User: Which surface of the hydrogenase maturation protease from Desulfurococcus does this minibinder cover?

Target: MPPGSDTRVFSKRELIEVLANLIGEDTVIAGVGSPLRMDDRAGLVFCDKLLAKGFKCIKCEYGLENCINEIRESGAVRLVVVDAVLYEGAEPGEIVVASGDALAEKYSLATTHTLPVKTVLRILGETGVREVYVVGIAPKQLGYGLEVSDKVAESVEKLVEAFTSVLAGKQGRSSGERGDDA

Starting binder: SVKEMLKAIAEYLKIKKGIDVQSMEIEKSEEDGEKVIKDIKINGKPLKEILGEDFFEEIKNNPEFLEFLQ

Predicted structure:
Amino acid sequence: MPPGSDTRVFSKRELIEVLANLIGEDTVIAGVGSPLRMDDRAGLVFCDKLLAKGFKCIKCEYGLENCINEIRESGAVRLVVVDAVLYEGAEPGEIVVASGDALAEKYSLATTHTLPVKTVLRILGETGVREVYVVGIAPKQLGYGLEVSDKVAESVEKLVEAFTSVLAGKQGRSSGERGDDA
Amino acid sequence: SVKEMLKAIAEYLKIKKGIDVQSMEIEKSEEDGEKVIKDIKINGKPLKEILGEDFFEEIKNNPEFLEFLQ
């Protein structure tokens, strides 16, 4: 993705195509969220589900700045973040994929006490991370509670399936074997 | 609201830690004429020891909570 770009993703096939271009051998995946704030739990729920399927995911409660050491230890050059994001005209459950520059300009993270996006991006640059992408889910509700709305839960499941599909395909390509149709 | 936040904490403790909350004590103090949270204890044990410093700082510095204390 070019710097400063973003795209709304409506289908699972589109999502898989975008993710296949973002995820490589030097990529680490993180889920960010507030554990008590309903749909702002989406990134944490995503990460739990990815981990349950045997794939790596860094859980970042309350912001990426709380996972800096884990991101550094991963040795990754690219970070893909799943988080709840706010933007004008959003419909609950909408999925957007944005570069860090587009995120800083057009979107707000649902976790309001997080450091400014530009500050977090600067800190991440010190870990060796050169590229940050956000896969954002538009929330429906952000009150206190552990429930995730139906629309956001559906999008989390779609993301888990798409990430799993891409990650499993990368494992097959690393072994030099490709036996299945896409 | 603060009441909703405290209920969410209690539910979270039960689900993630297996803790049934029977008491929740909020210790307050004052700094420069403003009330602040000194500690939160769950069944007599500090919340920061149960859920960690970052979790406690999130609750302690929540704007709705700080406004409620005033």
């Amino acid at each position: 993705m070019p710097p400063g770009s973003d795209t709304r993703v409506f289908s699972k096939r589109e999502l898989i195509e975008v993710l296949a271009n973002l995820i490589g051998e030097d990529t680490v995946i993180a889920g960010v969220g507030s554990p008590l704030r309903m749909d702002d739990r989406a990134g944490l729920v995503f990460c739990d589900k990815l981990l349950a399927k045997g794939f790596k995911c860094i859980k970042c409660e309350y912001g990426l700045e709380n996972c800096i050491n884990e991101i550094r230890e991963s040795g990754a050059v690219r970070l893909v973040v799943v988080d709840a994001v706010l933007y004008e005209g959003a419909e609950p459950g909408e999925i957007v994929v944005a570069s860090g520059d587009a995120l800083a300009e057009k979107y707000s993270l649902a976790t309001t006490h997080t450091l400014p996006v530009k500050t977090v991006l600067r800190i991440l640059g010190e870990t060796g991370v050169r590229e940050v992408y956000v896969v954002g889910i538009a929330p429906k509700q952000l009150g206190y509670g552990l429930e995730v709305s139906d629309k956001v839960a559906e999008s989390v499941e779609k993301l888990v399936e798409a990430f799993t599909s891409v990650l499993a395909g990368k494992q097959g390509r690393s072994s030099g074997e490709r036996g299945d149709d896409a | 609201s603060v009441k909703e936040m405290l209920k969410a904490i209690a539910e979270y403790l039960k689900i993630k830690k297996g803790i049934d909350v029977q008491s929740m004590e909020i210790e307050k103090s004052e700094e420069d004429g403003e009330k602040v949270i000194k500690d939160i204890k769950i069944n007599g044990k500090p919340l920061k020891e149960i859920l960690g410093e970052d979790f406690f700082e999130e609750i302690k510095n929540n704007p709705e909570f700080l406004e409620f204390l005033q």

Advisor: The site is mostly loops, carrying the target's Pro35, Leu36, Arg37, Tyr62, His113, Tyr144, Gly145 and Leu146, with Glu61 on a strand and Asn66 on a helix. All structures and binding effects here are computed from modelled interfaces, with nothing measured.

User: The first trial changes the binder's isoleucine 9 to valine, in helix 1, and asparagine 62 to aspartate, in a loop. The start has no reliable pose to read contacts from. Does the variant outperform it?

Advisor: Yes, it is predicted to, and it becomes the current lead. Val9 grazes the target's Leu36, and Asp62 hydrogen-bonds to the target's Tyr144. A carboxylate is a good partner for a tyrosine hydroxyl, but neither replacement can be credited alone.

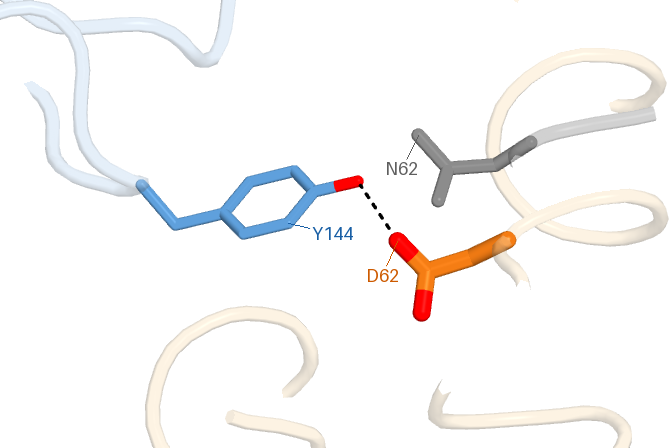
Asparagine 62 to aspartate beside the target's Tyr144, with the old side chain gray, the new one orange and target residues blue. Dashes in these pictures mark polar contacts in a single prediction; the text counts only contacts that most of the models share.

User: Take glutamate 11 to leucine with aspartate 62 to glutamate. Glu11, in helix 1, rests on the target's Leu146, and Asp62 bonds to Tyr144. Does the binder attach better?

Advisor: No, it is predicted to attach far less well, and no dependable pose emerges. The longer acid may overshoot Tyr144, or leucine may suit a partly exposed position poorly. The lead stays.

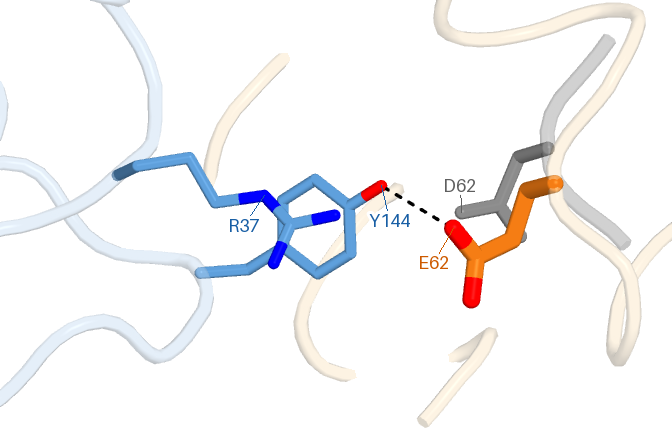
Aspartate 62 to glutamate, with the target's Arg37 and Tyr144.

User: Met5, in helix 1, lies against the target's Tyr144. Would changing methionine 5 to alanine cost the binder grip?

Advisor: Yes, its predicted grip loosens greatly, and the model cannot place it confidently. Alanine probably lacks the reach to cover the aromatic ring, so Met5 stays.

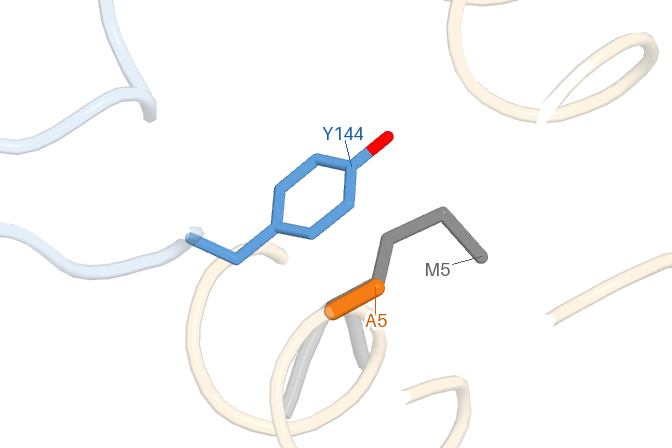
Methionine 5 to alanine, next to the target's Tyr144.

User: Consider tyrosine 12 to phenylalanine with aspartate 54 to glutamate. Tyr12, in helix 1, packs against the target's Pro35, Leu36 and Leu146 and hydrogen-bonds to Glu61. Asp54, in helix 3, brushes the target's Tyr62 and Asn66. Is binding preserved?

Advisor: Yes, it is essentially preserved in the prediction, and the lead is unchanged. Phe12 keeps the packing without the hydrogen bond, while Glu54 leans on Asn66. The ring seems to matter more than its hydroxyl, though the replacements could offset each other.

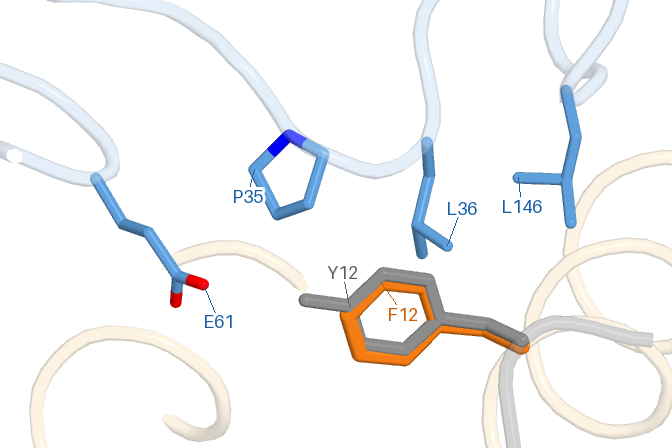
Tyrosine 12 to phenylalanine, among the target's Pro35, Leu36, Glu61 and Leu146.

User: In helix 1, Ala8 sits against the target's Leu36, and Lys16 lies near the like charge of the target's Lys59. What happens with alanine 8 to leucine plus lysine 16 to arginine?

Advisor: Predicted binding falls steeply, leaving no trustworthy pose, so both are dropped. Leucine may crowd Leu36, and arginine retains the positive charge, but this trial cannot separate their effects.

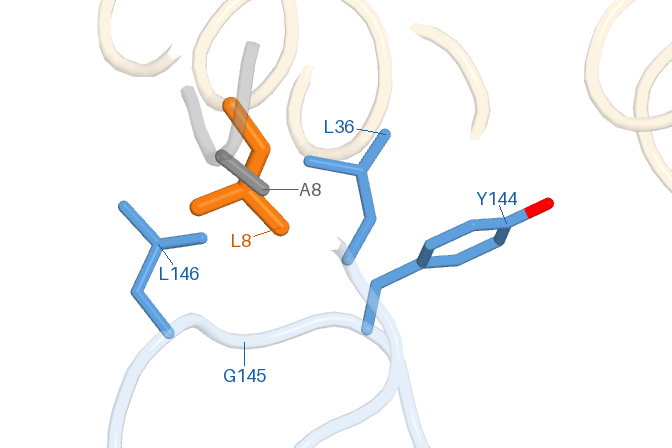
Alanine 8 to leucine, with the target's Leu36, Tyr144, Gly145 and Leu146.

User: Helix 1's Glu4 just reaches the target's Tyr144, while Tyr12 covers the Pro35, Leu36 and Leu146 patch. Does glutamate 4 to isoleucine with tyrosine 12 to aspartate outperform the current lead?

Advisor: No, it is predicted to underperform badly, with no settled pose, and is set aside. Aspartate would remove the ring and put a charge beside nonpolar residues and the acidic Glu61. That is a plausible cause, although Ile4 may contribute.

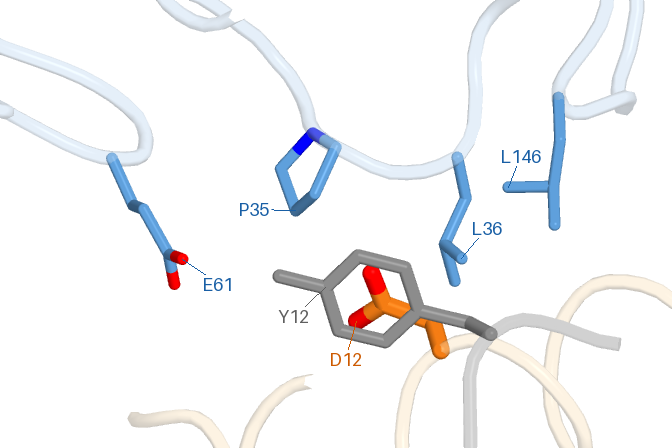
Tyrosine 12 to aspartate, facing the target's Pro35, Leu36, Glu61 and Leu146.

User: Glu58, in helix 3, lies against the target's Tyr62 and His113, and the binder's Asp62 bonds to Tyr144. Is attachment better after glutamate 58 to leucine and aspartate 62 to tyrosine?

Advisor: No, predicted attachment is much worse and the pose is uncertain, so the lead holds. Both acids give way to greasier side chains near the target's Arg37, which may sacrifice favorable polar interactions.

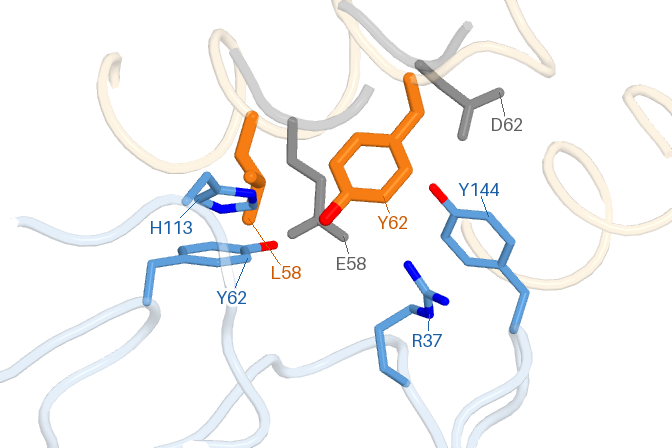
Aspartate 62 to tyrosine and glutamate 58 to leucine, laid onto the earlier design's pose, with the target's Arg37, Tyr62, His113 and Tyr144.

User: Phe55, in helix 3, contacts the target's Pro35, Leu36 and Tyr62. Would phenylalanine 55 to valine loosen the grip?

Advisor: No, the modelled grip tightens, making this the current lead. Val55 packs only against Tyr62, but the binder's Glu58 gains a salt bridge to the target's Arg37, and its Ile59 now meets Leu36. Removing the bulky ring may let helix 3 seat more comfortably.

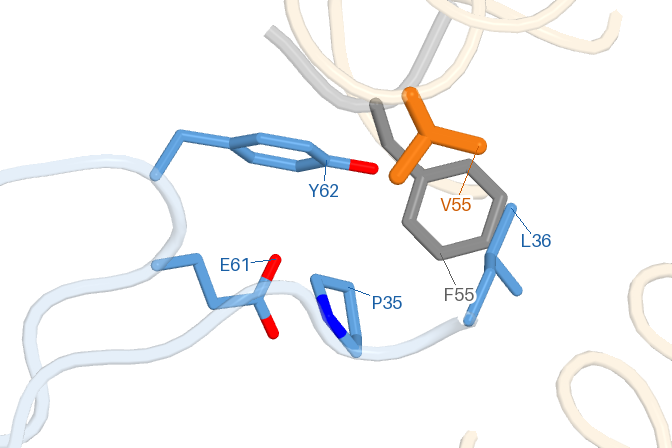
Phenylalanine 55 to valine, with the target's Pro35, Leu36, Glu61 and Tyr62.

User: Asp54 now rests on the target's Tyr62 and hydrogen-bonds to Asn66. Does binding survive aspartate 54 to asparagine?

Advisor: Yes, predicted binding is about the same, and the lead keeps aspartate. Asn54 still packs on Tyr62 but loses the hydrogen bond, suggesting that neither that bond nor the charge is essential.

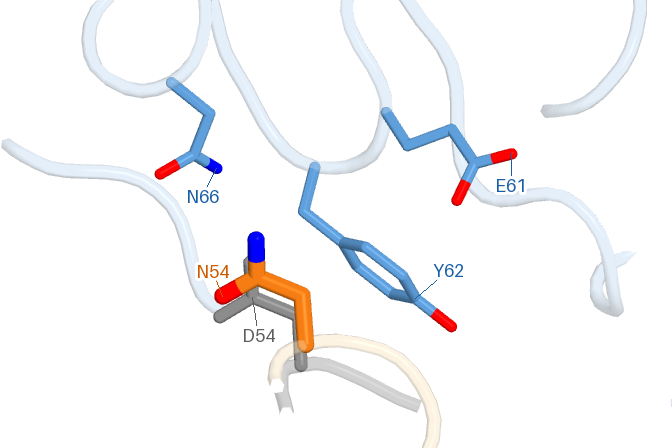
Aspartate 54 to asparagine, near the target's Glu61, Tyr62 and Asn66.

User: The binder's Ile59, in helix 3, packs against the target's Leu36. What does isoleucine 59 to valine do?

Advisor: Binding likely goes up, by the prediction, and this becomes the current lead. Val59 only skims Leu36, so the contacts do not explain the gain.

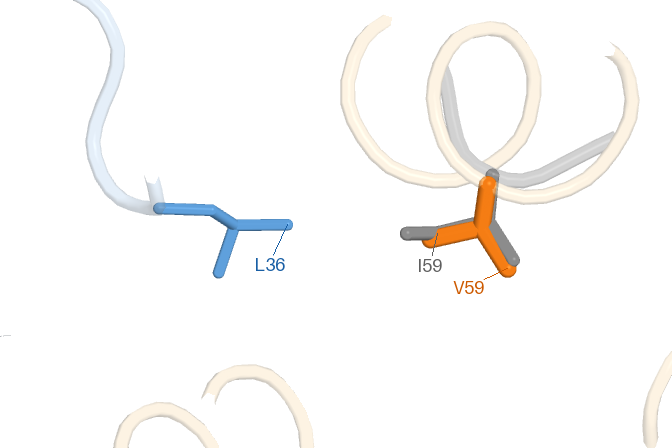
Isoleucine 59 to valine, beside the target's Leu36.

User: Glu4 grazes the target's Tyr144. Glu58 pairs with Arg37, and both hydrogen-bonds to and packs against the target's Tyr62. Does glutamate 4 to aspartate with glutamate 58 to leucine beat the current lead?

Advisor: No, it falls far behind in the prediction, without a credible pose, and is discarded. Leucine can form neither the salt bridge nor the hydrogen bond. Both variants with Leu58 fare badly, which points to that position, though each carries another replacement.

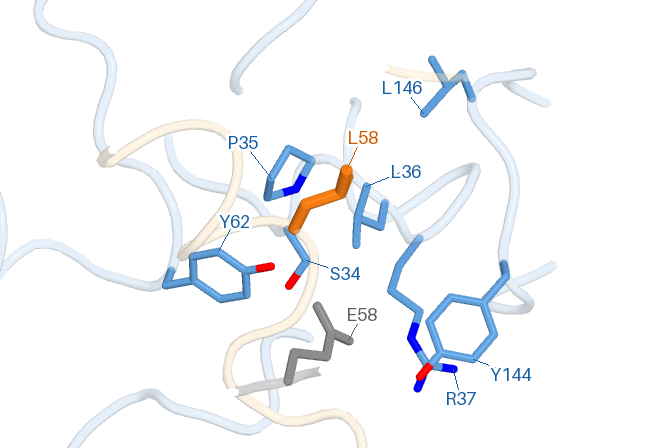
Glutamate 58 to leucine, laid onto the earlier design's pose, with target residues including Arg37 and Tyr62.

User: Ala8 now touches the target's Leu36 and Tyr144. Does the binder attach better with alanine 8 to leucine alone?

Advisor: No, it is expected to attach far less well, and no reliable pose is found. The space probably fits little more than a methyl group, which could also account for the earlier loss alongside Arg16. Ala8 stays.

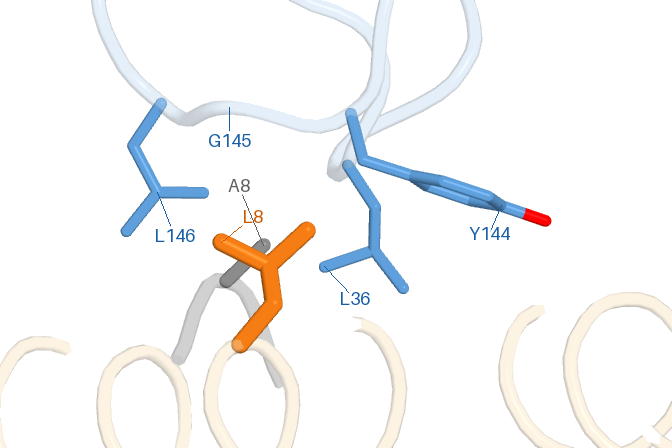
Alanine 8 to leucine, amid the target's Leu36, Tyr144, Gly145 and Leu146.

User: Val21, in a binder loop, has no lasting contact with the target. Would valine 21 to isoleucine weaken the grip?

Advisor: No, the computed grip stays about the same, as does the lead. Ile21 also makes no steady contact, so its extra carbon presumably has nothing to add.

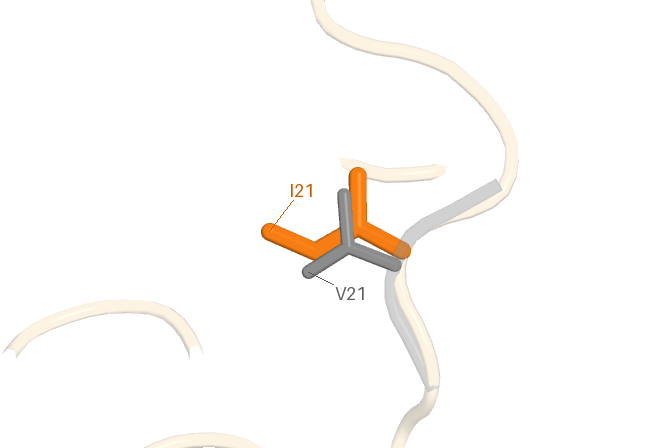
Valine 21 to isoleucine, with no target residue close enough to draw.

User: Glu11 lies on the target's Leu146, and Asp54 meets its Tyr62 and Asn66. Is binding preserved after glutamate 11 to methionine with aspartate 54 to asparagine?

Advisor: No, predicted binding is sharply reduced and the pose becomes unreliable, so neither is kept. Asn54 alone is tolerated in a nearly identical design, which casts suspicion on Met11. The Leu11 variant also fares badly, though packing on Leu146 does not explain a preference for glutamate.

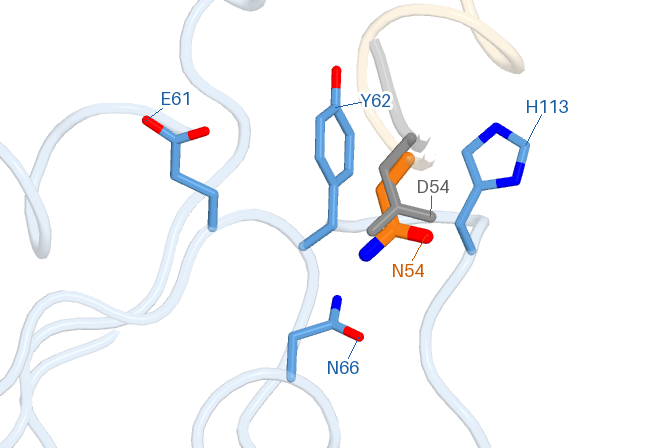
Aspartate 54 to asparagine, with the target's Glu61, Tyr62, Asn66 and His113.

User: Glu64, in the binder's helix 4, makes no persistent target contact. What happens with glutamate 64 to aspartate?

Advisor: Binding likely stays put, according to the model, and the lead is retained. Asp64 keeps the charge and likewise has no steady partner on the target.

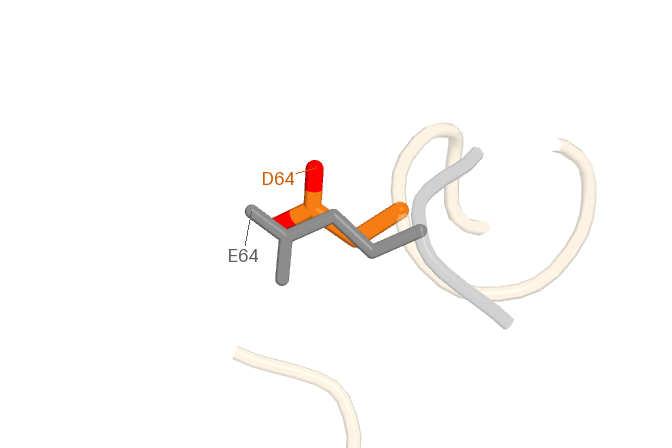
Glutamate 64 to aspartate, with no target residue near enough to show.

User: Which design is best overall, and what does this target want?

Advisor: The best carries Val9, Val55, Val59 and Asp62. It is predicted to bind far better than the start, with a confidently modelled interface.

Final binder: SVKEMLKAVAEYLKIKKGIDVQSMEIEKSEEDGEKVIKDIKINGKPLKEILGEDVFEEVKNDPEFLEFLQ

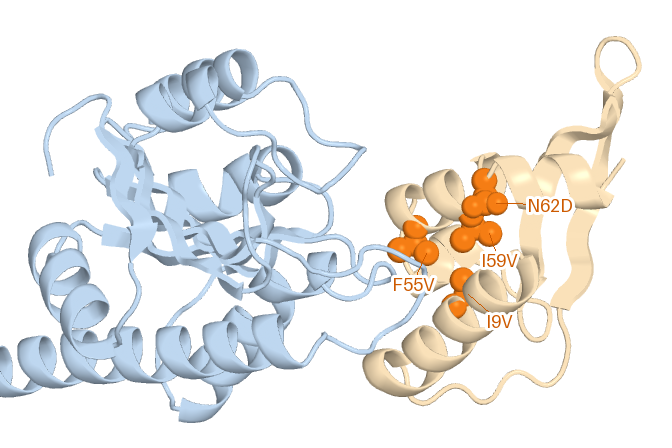
The whole final complex, target pale blue and binder pale orange, with side chains that differ from the start as orange spheres.

On the binder's helix 1, the predictions favor a long nonpolar Met5 against the target's Tyr144, a tiny Ala8 against Leu36 and Tyr144, and an aromatic ring at position 12 over Pro35, Leu36 and Leu146. The binder's Glu11 rests on Leu146, and its Lys16 forms a salt bridge with the target's Glu61.

On helix 3 and the following loop, they favor compact valines at binder positions 55 and 59, Glu58 to engage the target's Arg37 and Tyr62, and Asp62 to hydrogen-bond with Tyr144. Binder position 54 accepts other polar side chains, and positions 21 and 64 tolerate conservative replacements.

The predictions argue against trimming Met5 to alanine or putting bulk at binder positions 8 and 55. Less certainly, since the evidence comes from paired replacements, they discourage an acid at 12, nonpolar residues at 11 or 58, and larger side chains at 62.